A tryptophan, with its broad aromatic ring, stands out among the leucines and arginines of this binding site. It belongs to the target, a Synechococcales protein of the polynucleotidyl transferase/ribonuclease H fold superfamily.

Target sequence: MTRLLAIDPGRSKCGLVLCELSRQRVIDGLVLPVDDVFQQIQRWNDEEPISTVLLGNGTGSADWEQRLRPLLPVELVEERGTTLRARARYWTLRPPRGWRRLLPEGLRLPPIDLDAFAALVMLEDHLGVRLDWPNPLRNGHAP

The binder is a 65-residue minibinder with two helices joined by a loop.

Starting sequence: NKYLEEIERLTREMRRAREKYNNLIRYVDEKGEYTEEEEDRADELLRELYSIDRRLEIAFDRYLQ

This is the structural model for those sequences.
């Protein structure tokens, strides 16, 4: 089974999405402090190998690339525009309920940190398909 | 109808705050990288958005009762 990991790198935290290509499905998605990322990658890889890391090409990506390449194959991918599209993608996976339905989409604020959804959008752009995510992030930390 | 007026006020606040946030994100996307100051500013704007969102929730809860 081919597993891909998308990483949206940040200065203090990263969005991470692990998928299984054969089922076009997200296995797990997280937002983690940068200091916790490598331990999480190792845990996933120990359970079943990650074929490739798709690393966003934004700020700090060169450092991440250097640290990751000894562990796993790395491919740089375009991350521009993913942050703004993450909001709309969240609502397609978790349709708004209650009072938020009374607001235009542009004013609906998802209740969670969207960095994992930016990583999802980046991964989907690379693959050219939308992935299923049956249980999107449980209540994440507000920024 | 004081709750409806509050919802309208908060919606205008949300629209303005969202515009500031979206403008910053677009600017950074166009130049291809964040400075530390820009990351901090984005976090600040995002916190403002969540603050307004919480107040909207409260206002809607009161209006719809």
């Amino acid at each position: 089974m081919t597993r891909l990991l998308a990483i949206d790198p940040g200065r203090s935290k990263c969005g991470l999405v692990l998928c299984e290509l054969s089922r076009q499905r997200v296995i797990d998605g997280l937002v983690l402090p940068v200091d916790d990322v490598f331990q999480q990658i190792q845990r996933w890889n120990d359970e079943e190998p990650i074929s490739t890391v798709l690393l966003g090409n934004g700020t700090g990506s060169a450092d991440w690339e250097q640290r990751l390449r000894p562990l796993l194959p790395v491919e740089l991918v375009e991350e521009r525009g993913t942050t703004l599209r993450a909001r709309a993608r969240y609502w397609t996976l978790r349709p708004p309920r209650g009072w938020r339905r009374l607001l235009p989409e542009g004013l609906r604020l998802p209740p969670i940190d969207l960095d994992a959804f930016a990583a999802l959008v980046m991964l989907e752009d690379h693959l050219g398909v939308r992935l299923d995510w049956p249980n999107p992030l449980r209540n994440g930390h507000a920024p | 109808n004081k709750y409806l007026e509050e919802i309208e006020r908060l919606t205008r606040e949300m629209r303005r705050a969202r515009e500031k946030y979206n403008n910053l994100i677009r600017y950074v996307d166009e130049k291809g990288e964040y400075t530390e100051e820009e990351e901090d500013r984005a976090d600040e704007l995002l916190r403002e958005l969540y603050s307004i969102d919480r107040r909207l929730e409260i206002a809607f809860d009161r209006y719809l009762q």

All structures here are predicted, and every binding outcome is computed from them rather than measured. Each mutant is made from the best binder so far, called the parent sequence, and compared with it.

## Positions 32 and 57

What does G32H+E57V do, with one substitution in the loop and one in helix 2? Computed binding goes down, and the parent sequence stays. In the parent, Gly32 only brushes the target's Gly58, while Glu57 rests against target Trp99. The mutant cannot be placed reliably on the target, so its contacts are uncertain and neither substitution can be blamed alone.

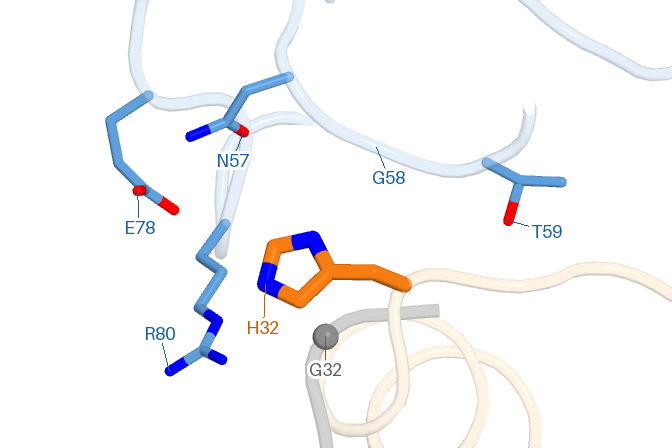
G32H is shown near target Gly58 and Thr59, with the old residue in gray, the new side chain in orange and target residues in blue. Each close-up shows one of several predicted models, with close polar atoms joined by dashes; the description keeps to bonds found in a majority of the models.

## Glutamine at 18

How does R18Q, in helix 1, fare? It brings a predicted gain and is carried forward. Binder Arg18 hydrogen-bonds to the backbone of target Gly106 but lies against target Arg87, putting like charges together. Neutral Gln18 keeps that backbone bond and also hydrogen-bonds to the target's Arg87 and Leu107 backbone. Replacing repulsion with a polar partnership probably explains the gain. Elsewhere, binder Met14 now meets target Leu109, and binder Leu64 meets target Leu102.

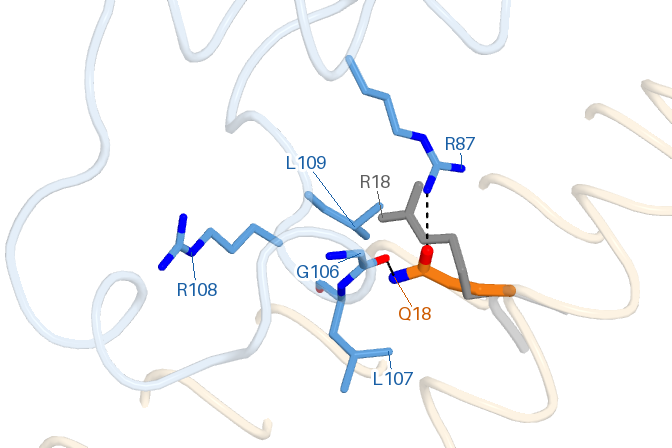
R18Q is shown with target Arg87, Gly106 and Leu107.

## Arginine at 60

What follows from F60R in helix 2? The result is a large predicted loss, and the mutant is dropped. Binder Phe60 nestles against the target's Trp99, Leu102 and Leu103, a hydrophobic patch that would offer little compensation for burying a charge. That explanation is an inference, since the arginine mutant has no dependable modelled position.

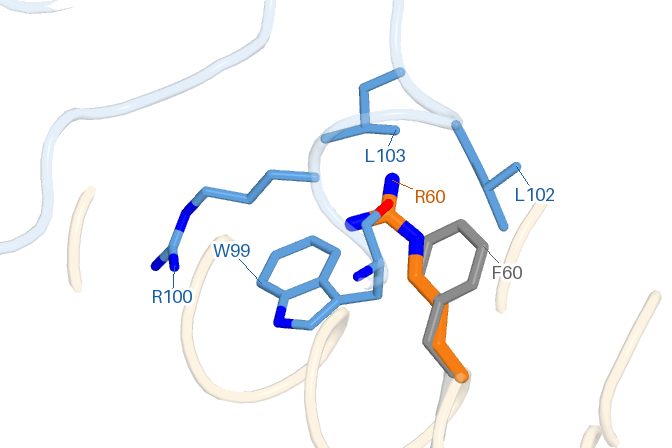
The F60R mutant is laid onto the earlier design's pose, beside target Trp99, Leu102 and Leu103.

## Glutamate at 43

Does lengthening an acidic side chain in helix 2, through D43E, make a difference? Computed binding is about the same, so the parent sequence stands. Binder Asp43 only grazes target Arg11, and the longer glutamate finds no lasting partner. The contact between binder Leu64 and target Leu102 also disappears, without evident cost.

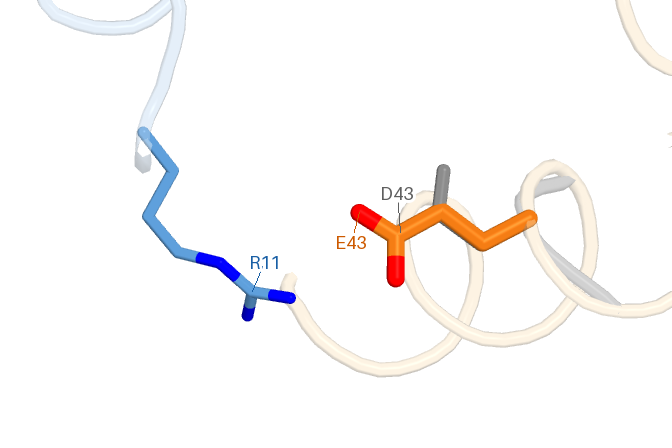
D43E is shown beside target Arg11.

## Positions 36 and 39

What if E36A+E39L removes two negative charges early in helix 2? There is no clear predicted change, and the pair is not kept. Both binder glutamates form salt bridges with target Arg11. In the mutant, Ala36 hardly reaches that arginine, while Leu39 still lies against it. These bridges may be worth little, as is common where water competes for the charges, or the leucine's packing may offset their removal.

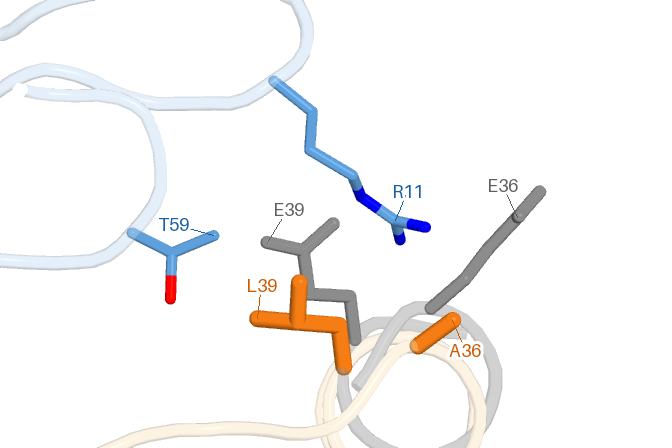
E36A+E39L is shown with target Arg11 and Thr59.

## Tyrosine to isoleucine at 50

How does Y50I, in the middle of helix 2, compare? It gives a predicted loss and is set aside. Binder Tyr50 lies against the target's Leu109, Ala142 and Pro143 and hydrogen-bonds to its Pro110 backbone. Isoleucine only skims Leu109, and binder Met14 loses touch with that leucine. The shorter, branched side chain seems a poor replacement for a flat ring with a polar edge.

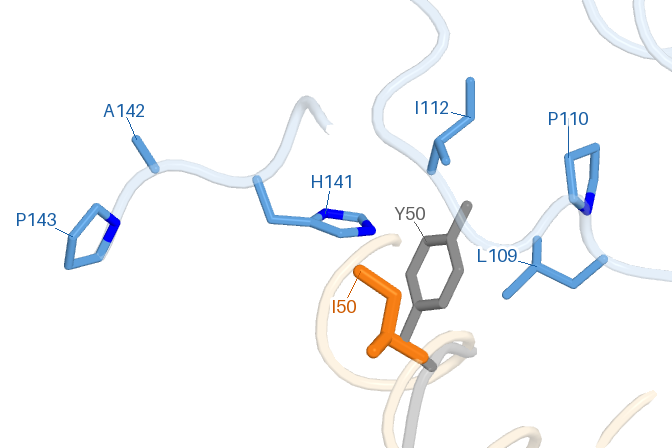
Y50I is shown with target Leu109, Pro110, Ala142 and Pro143.

## Aspartate at 22

What comes of adding a negative charge to helix 1 with N22D? Computed binding holds roughly level, and Asn22 stays. Either side chain rests on target Leu84, and aspartate adds a salt bridge to target Arg87. The cost of stripping water from the charges may cancel their attraction.

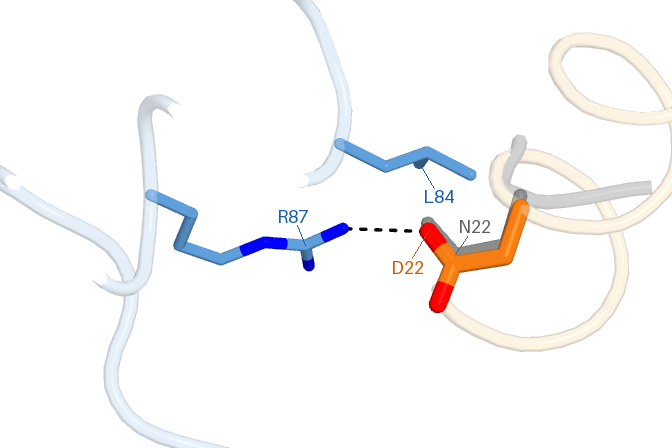
N22D is shown beside target Leu84 and Arg87.

## Positions 22 and 50

What happens when N22Y+Y50D alters both helices? Computed binding goes down sharply, and the parent sequence remains. In the parent, Asn22 touches target Leu84, and Tyr50 covers the nonpolar surface around target Leu109. The mutant's placement is too uncertain to assign contacts. Crowding at 22 or a charge in place of the ring at 50 could be responsible, but the pair cannot separate them.

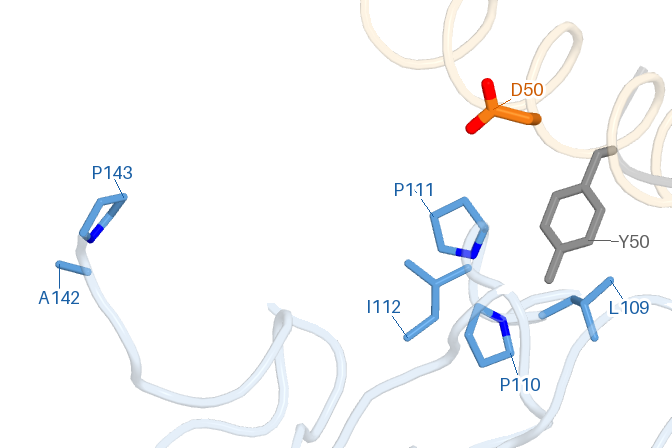
The Y50D substitution is shown near target Leu109, Pro110 and Pro143.

## Methionine at 60

How does F60M, a swap between nonpolar side chains, turn out? A predicted loss follows, so phenylalanine is retained. Binder Met60 still touches target Trp99 but misses Leu102 and Leu103. The binder's Asp53 also slips off target Trp99 and its Leu64 off Leu102, although its Glu57 gains a salt bridge to target Arg100. Hydrophobicity alone appears insufficient here, and the ring's breadth probably matters.

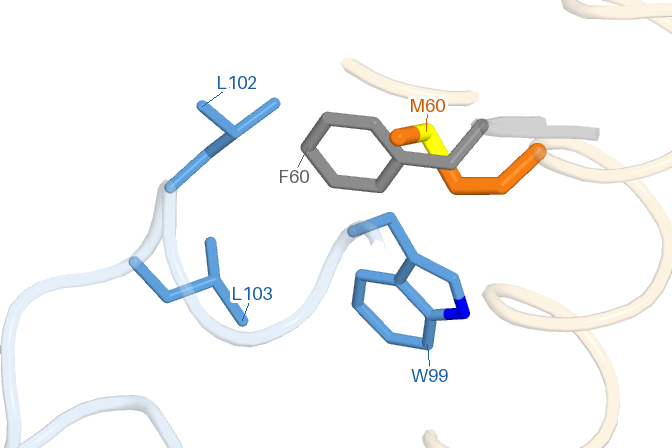
F60M is shown with target Trp99, Leu102 and Leu103.

## Positions 34 and 50

What does Y34E+Y50H do, replacing tyrosines in the loop and helix 2? Computed binding goes up, and both substitutions join the parent sequence. Binder residue 34 keeps its hydrogen bond to target Thr59, made through its own backbone. His50 stays against target Leu109 but gives up tyrosine's other contacts.

Elsewhere, binder Arg26 settles on target Leu84 and binder Glu39 bonds to the backbone of target Arg11, while binder Met14 leaves Leu109. These mixed changes do not clearly explain the gain, and neither substitution can take sole credit.

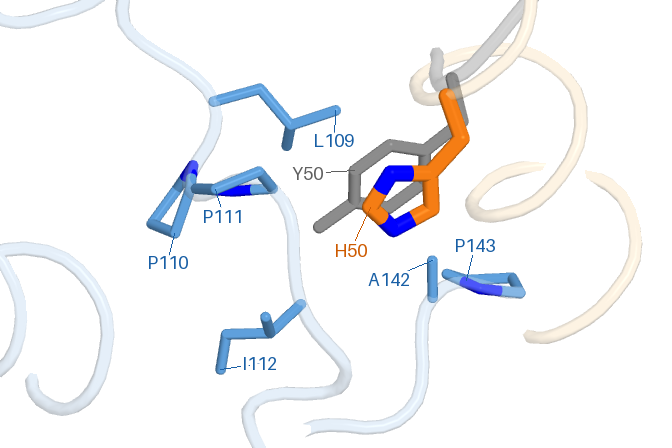
The Y50H substitution is shown with target Leu109, Pro110 and Pro143.

## Histidine to isoleucine at 50

What is the effect of H50I in this new background? The predicted loss is large, and His50 stays. Both side chains lie against target Leu109, so the contacts do not explain the difference. Still, isoleucine has now trailed both tyrosine and histidine, suggesting a preference for a flat, partly polar ring.

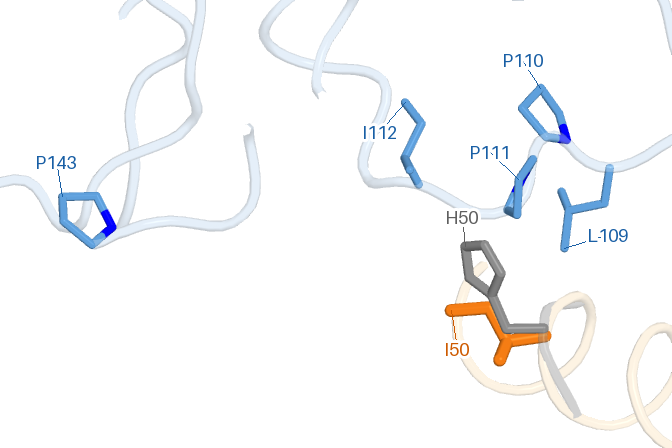
H50I is shown near target Leu109, Pro110 and Ile112.

## Positions 11 and 22

Does T11V+N22D, entirely within helix 1, shift the prediction? Computed binding scarcely moves, and neither substitution is adopted. Binder Val11, like threonine, only brushes the target's Leu103 and Leu107. Binder Asp22 keeps its contact with target Leu84 and again pairs with Arg87, while binder Glu39 loses its bond to the target's Arg11 backbone. Once more, the added salt bridge comes with no net benefit.

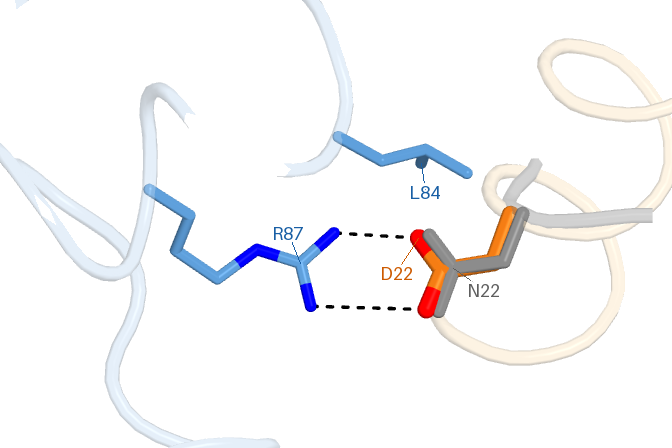
The N22D substitution is shown with target Leu84 and Arg87.

## Positions 21 and 53

How does Y21E+D53Y fare, placing an acid in helix 1 and a ring in helix 2? It produces a large predicted loss and is discarded. Binder Tyr21 has only glancing contact with the target's Thr83 and Arg87. Binder Asp53 is more engaged, touching target Trp99 and Leu109 and forming a salt bridge with Arg100. A bulky neutral ring could disrupt that arrangement, but the mutant cannot be positioned with confidence, and Y21E may contribute too.

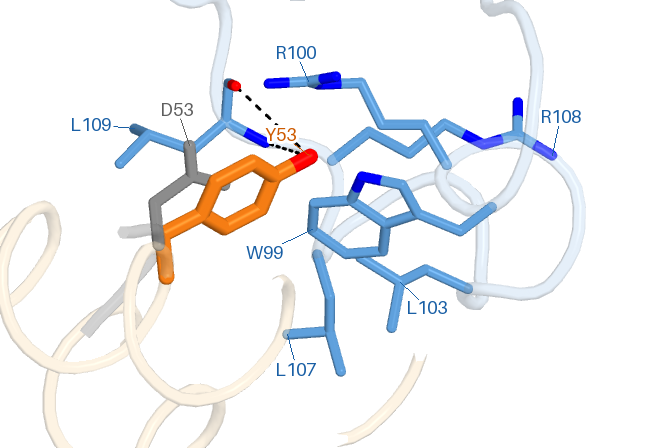
The D53Y substitution is shown with target Trp99, Arg100 and Leu109.

## Phenylalanine at 18

What happens when Q18F exchanges an amide for an aromatic ring? This is a predicted gain, and the mutant becomes the parent sequence. Binder Gln18 hydrogen-bonds to the target's Arg87 and Leu107 backbone, whereas Phe18 presses against Arg87, Leu107 and Leu109. The ring probably suits the leucines while lying beside the arginine without repelling it. Binder Asn22 now supplies a hydrogen bond to Arg87, although binder Glu39 loses its bond to the backbone of target Arg11.

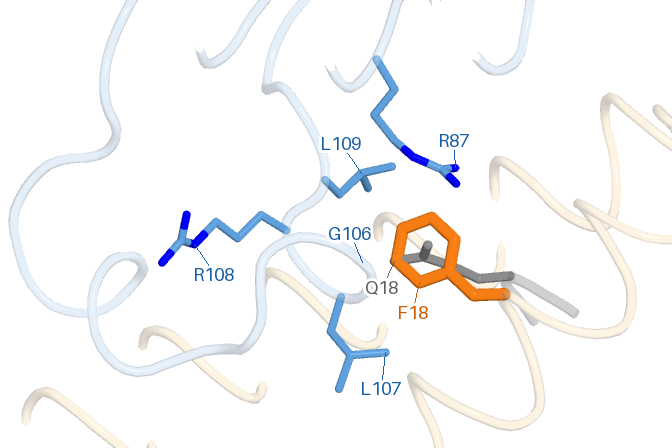
Q18F is shown with target Arg87, Leu107 and Leu109.

## Glutamine at 33

Does neutralizing a loop residue with E33Q matter? Computed binding is essentially unchanged, so Glu33 remains. Either side chain only grazes target Thr59, which suggests that the charge has little to do at the interface.

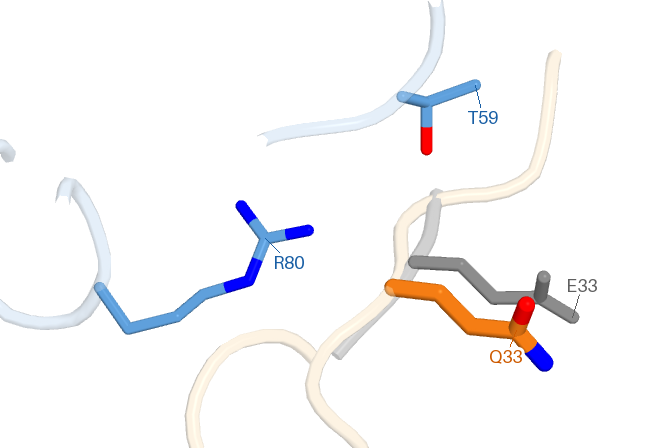
E33Q is shown near target Thr59 and Arg80.

## Glutamate at 15

What about R15E, a charge reversal in helix 1? No clear predicted gain or loss emerges, and the parent sequence is kept. Arginine and glutamate both lean on target Leu107, probably through the nonpolar stems of their side chains, making the charge at the tip unimportant.

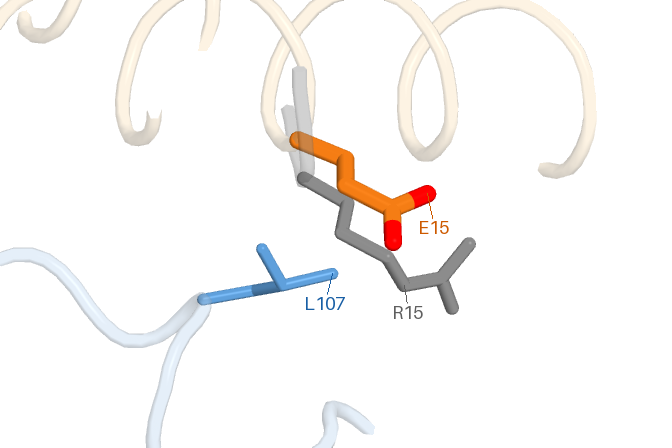
R15E is shown beside target Leu107.

## Positions 15 and 60

Where does R15P+F60D lead? Computed binding goes down steeply, and the mutant is rejected. Binder Pro15 still touches target Leu107, while Asp60 keeps target Trp99 but loses Leu102 and Leu103. Along helix 1, the binder's Met14, Phe18 and Asn22 lose their packing against target Leu107, Arg87 and Leu84, respectively, and its Asp29 gains contacts from target Gly81 to Thr83. Proline may distort the helix, and aspartate seems ill suited to the hydrophobic patch, but their shares are unknown.

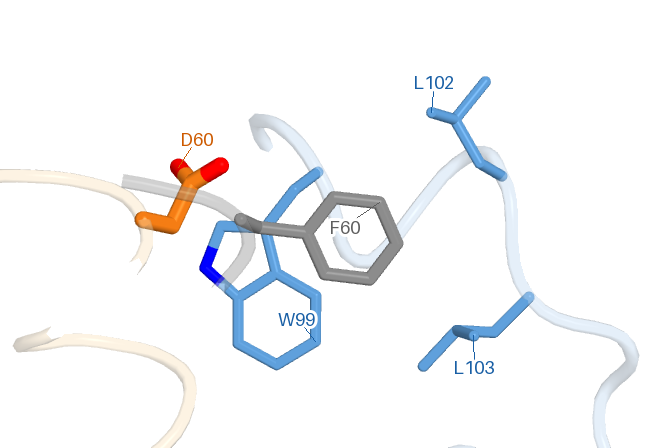
The F60D substitution is shown with target Trp99, Leu102 and Leu103.

## What the predictions favor

The best design overall carries R18F+Y34E+Y50H and shows a large predicted gain over the start.

Final sequence: NKYLEEIERLTREMRRAFEKYNNLIRYVDEKGEETEEEEDRADELLRELHSIDRRLEIAFDRYLQ

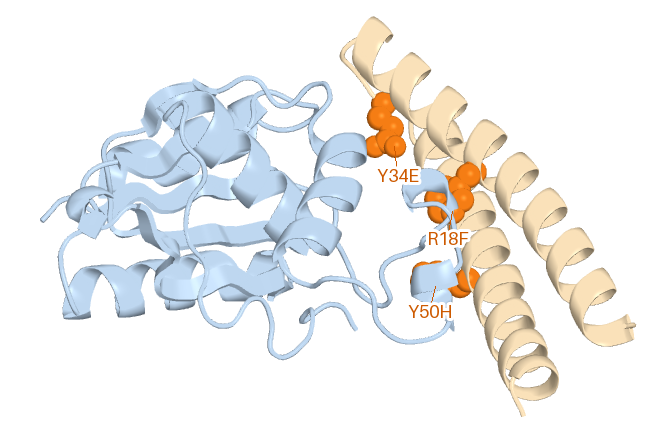
The final complex is shown with the target in pale blue, the binder in pale orange and the side chains that differ from the start as orange spheres.

The predictions favor rings at binder positions 18, 50 and 60. At 18, beside the target's Arg87, Leu107 and Leu109, phenylalanine outperforms glutamine, which outperforms arginine. At 50, histidine or tyrosine is preferred to isoleucine against target Leu109, though histidine's advantage over tyrosine appears only together with Y34E. At 60, phenylalanine spans the target's Trp99, Leu102 and Leu103, and even methionine falls short.

Around these, the modelled interface keeps binder Asp53 paired with target Arg100, and it seems prudent to retain that acid, although it is never changed alone. Binder Met14, Ile25, Leu49 and Leu56 add nonpolar packing but remain untested. Charge changes at 15, 22, 33, 36 and 39 make little computed difference, even when salt bridges come or go.

The predictions argue against arginine at 18, isoleucine at 50 and a charged residue at 60. Proline at 15, aspartate at 50 and tyrosine at 53 are also suspect, on evidence from paired substitutions only. Above all, they favor broad aromatic side chains laid across the target's leucines and tryptophan.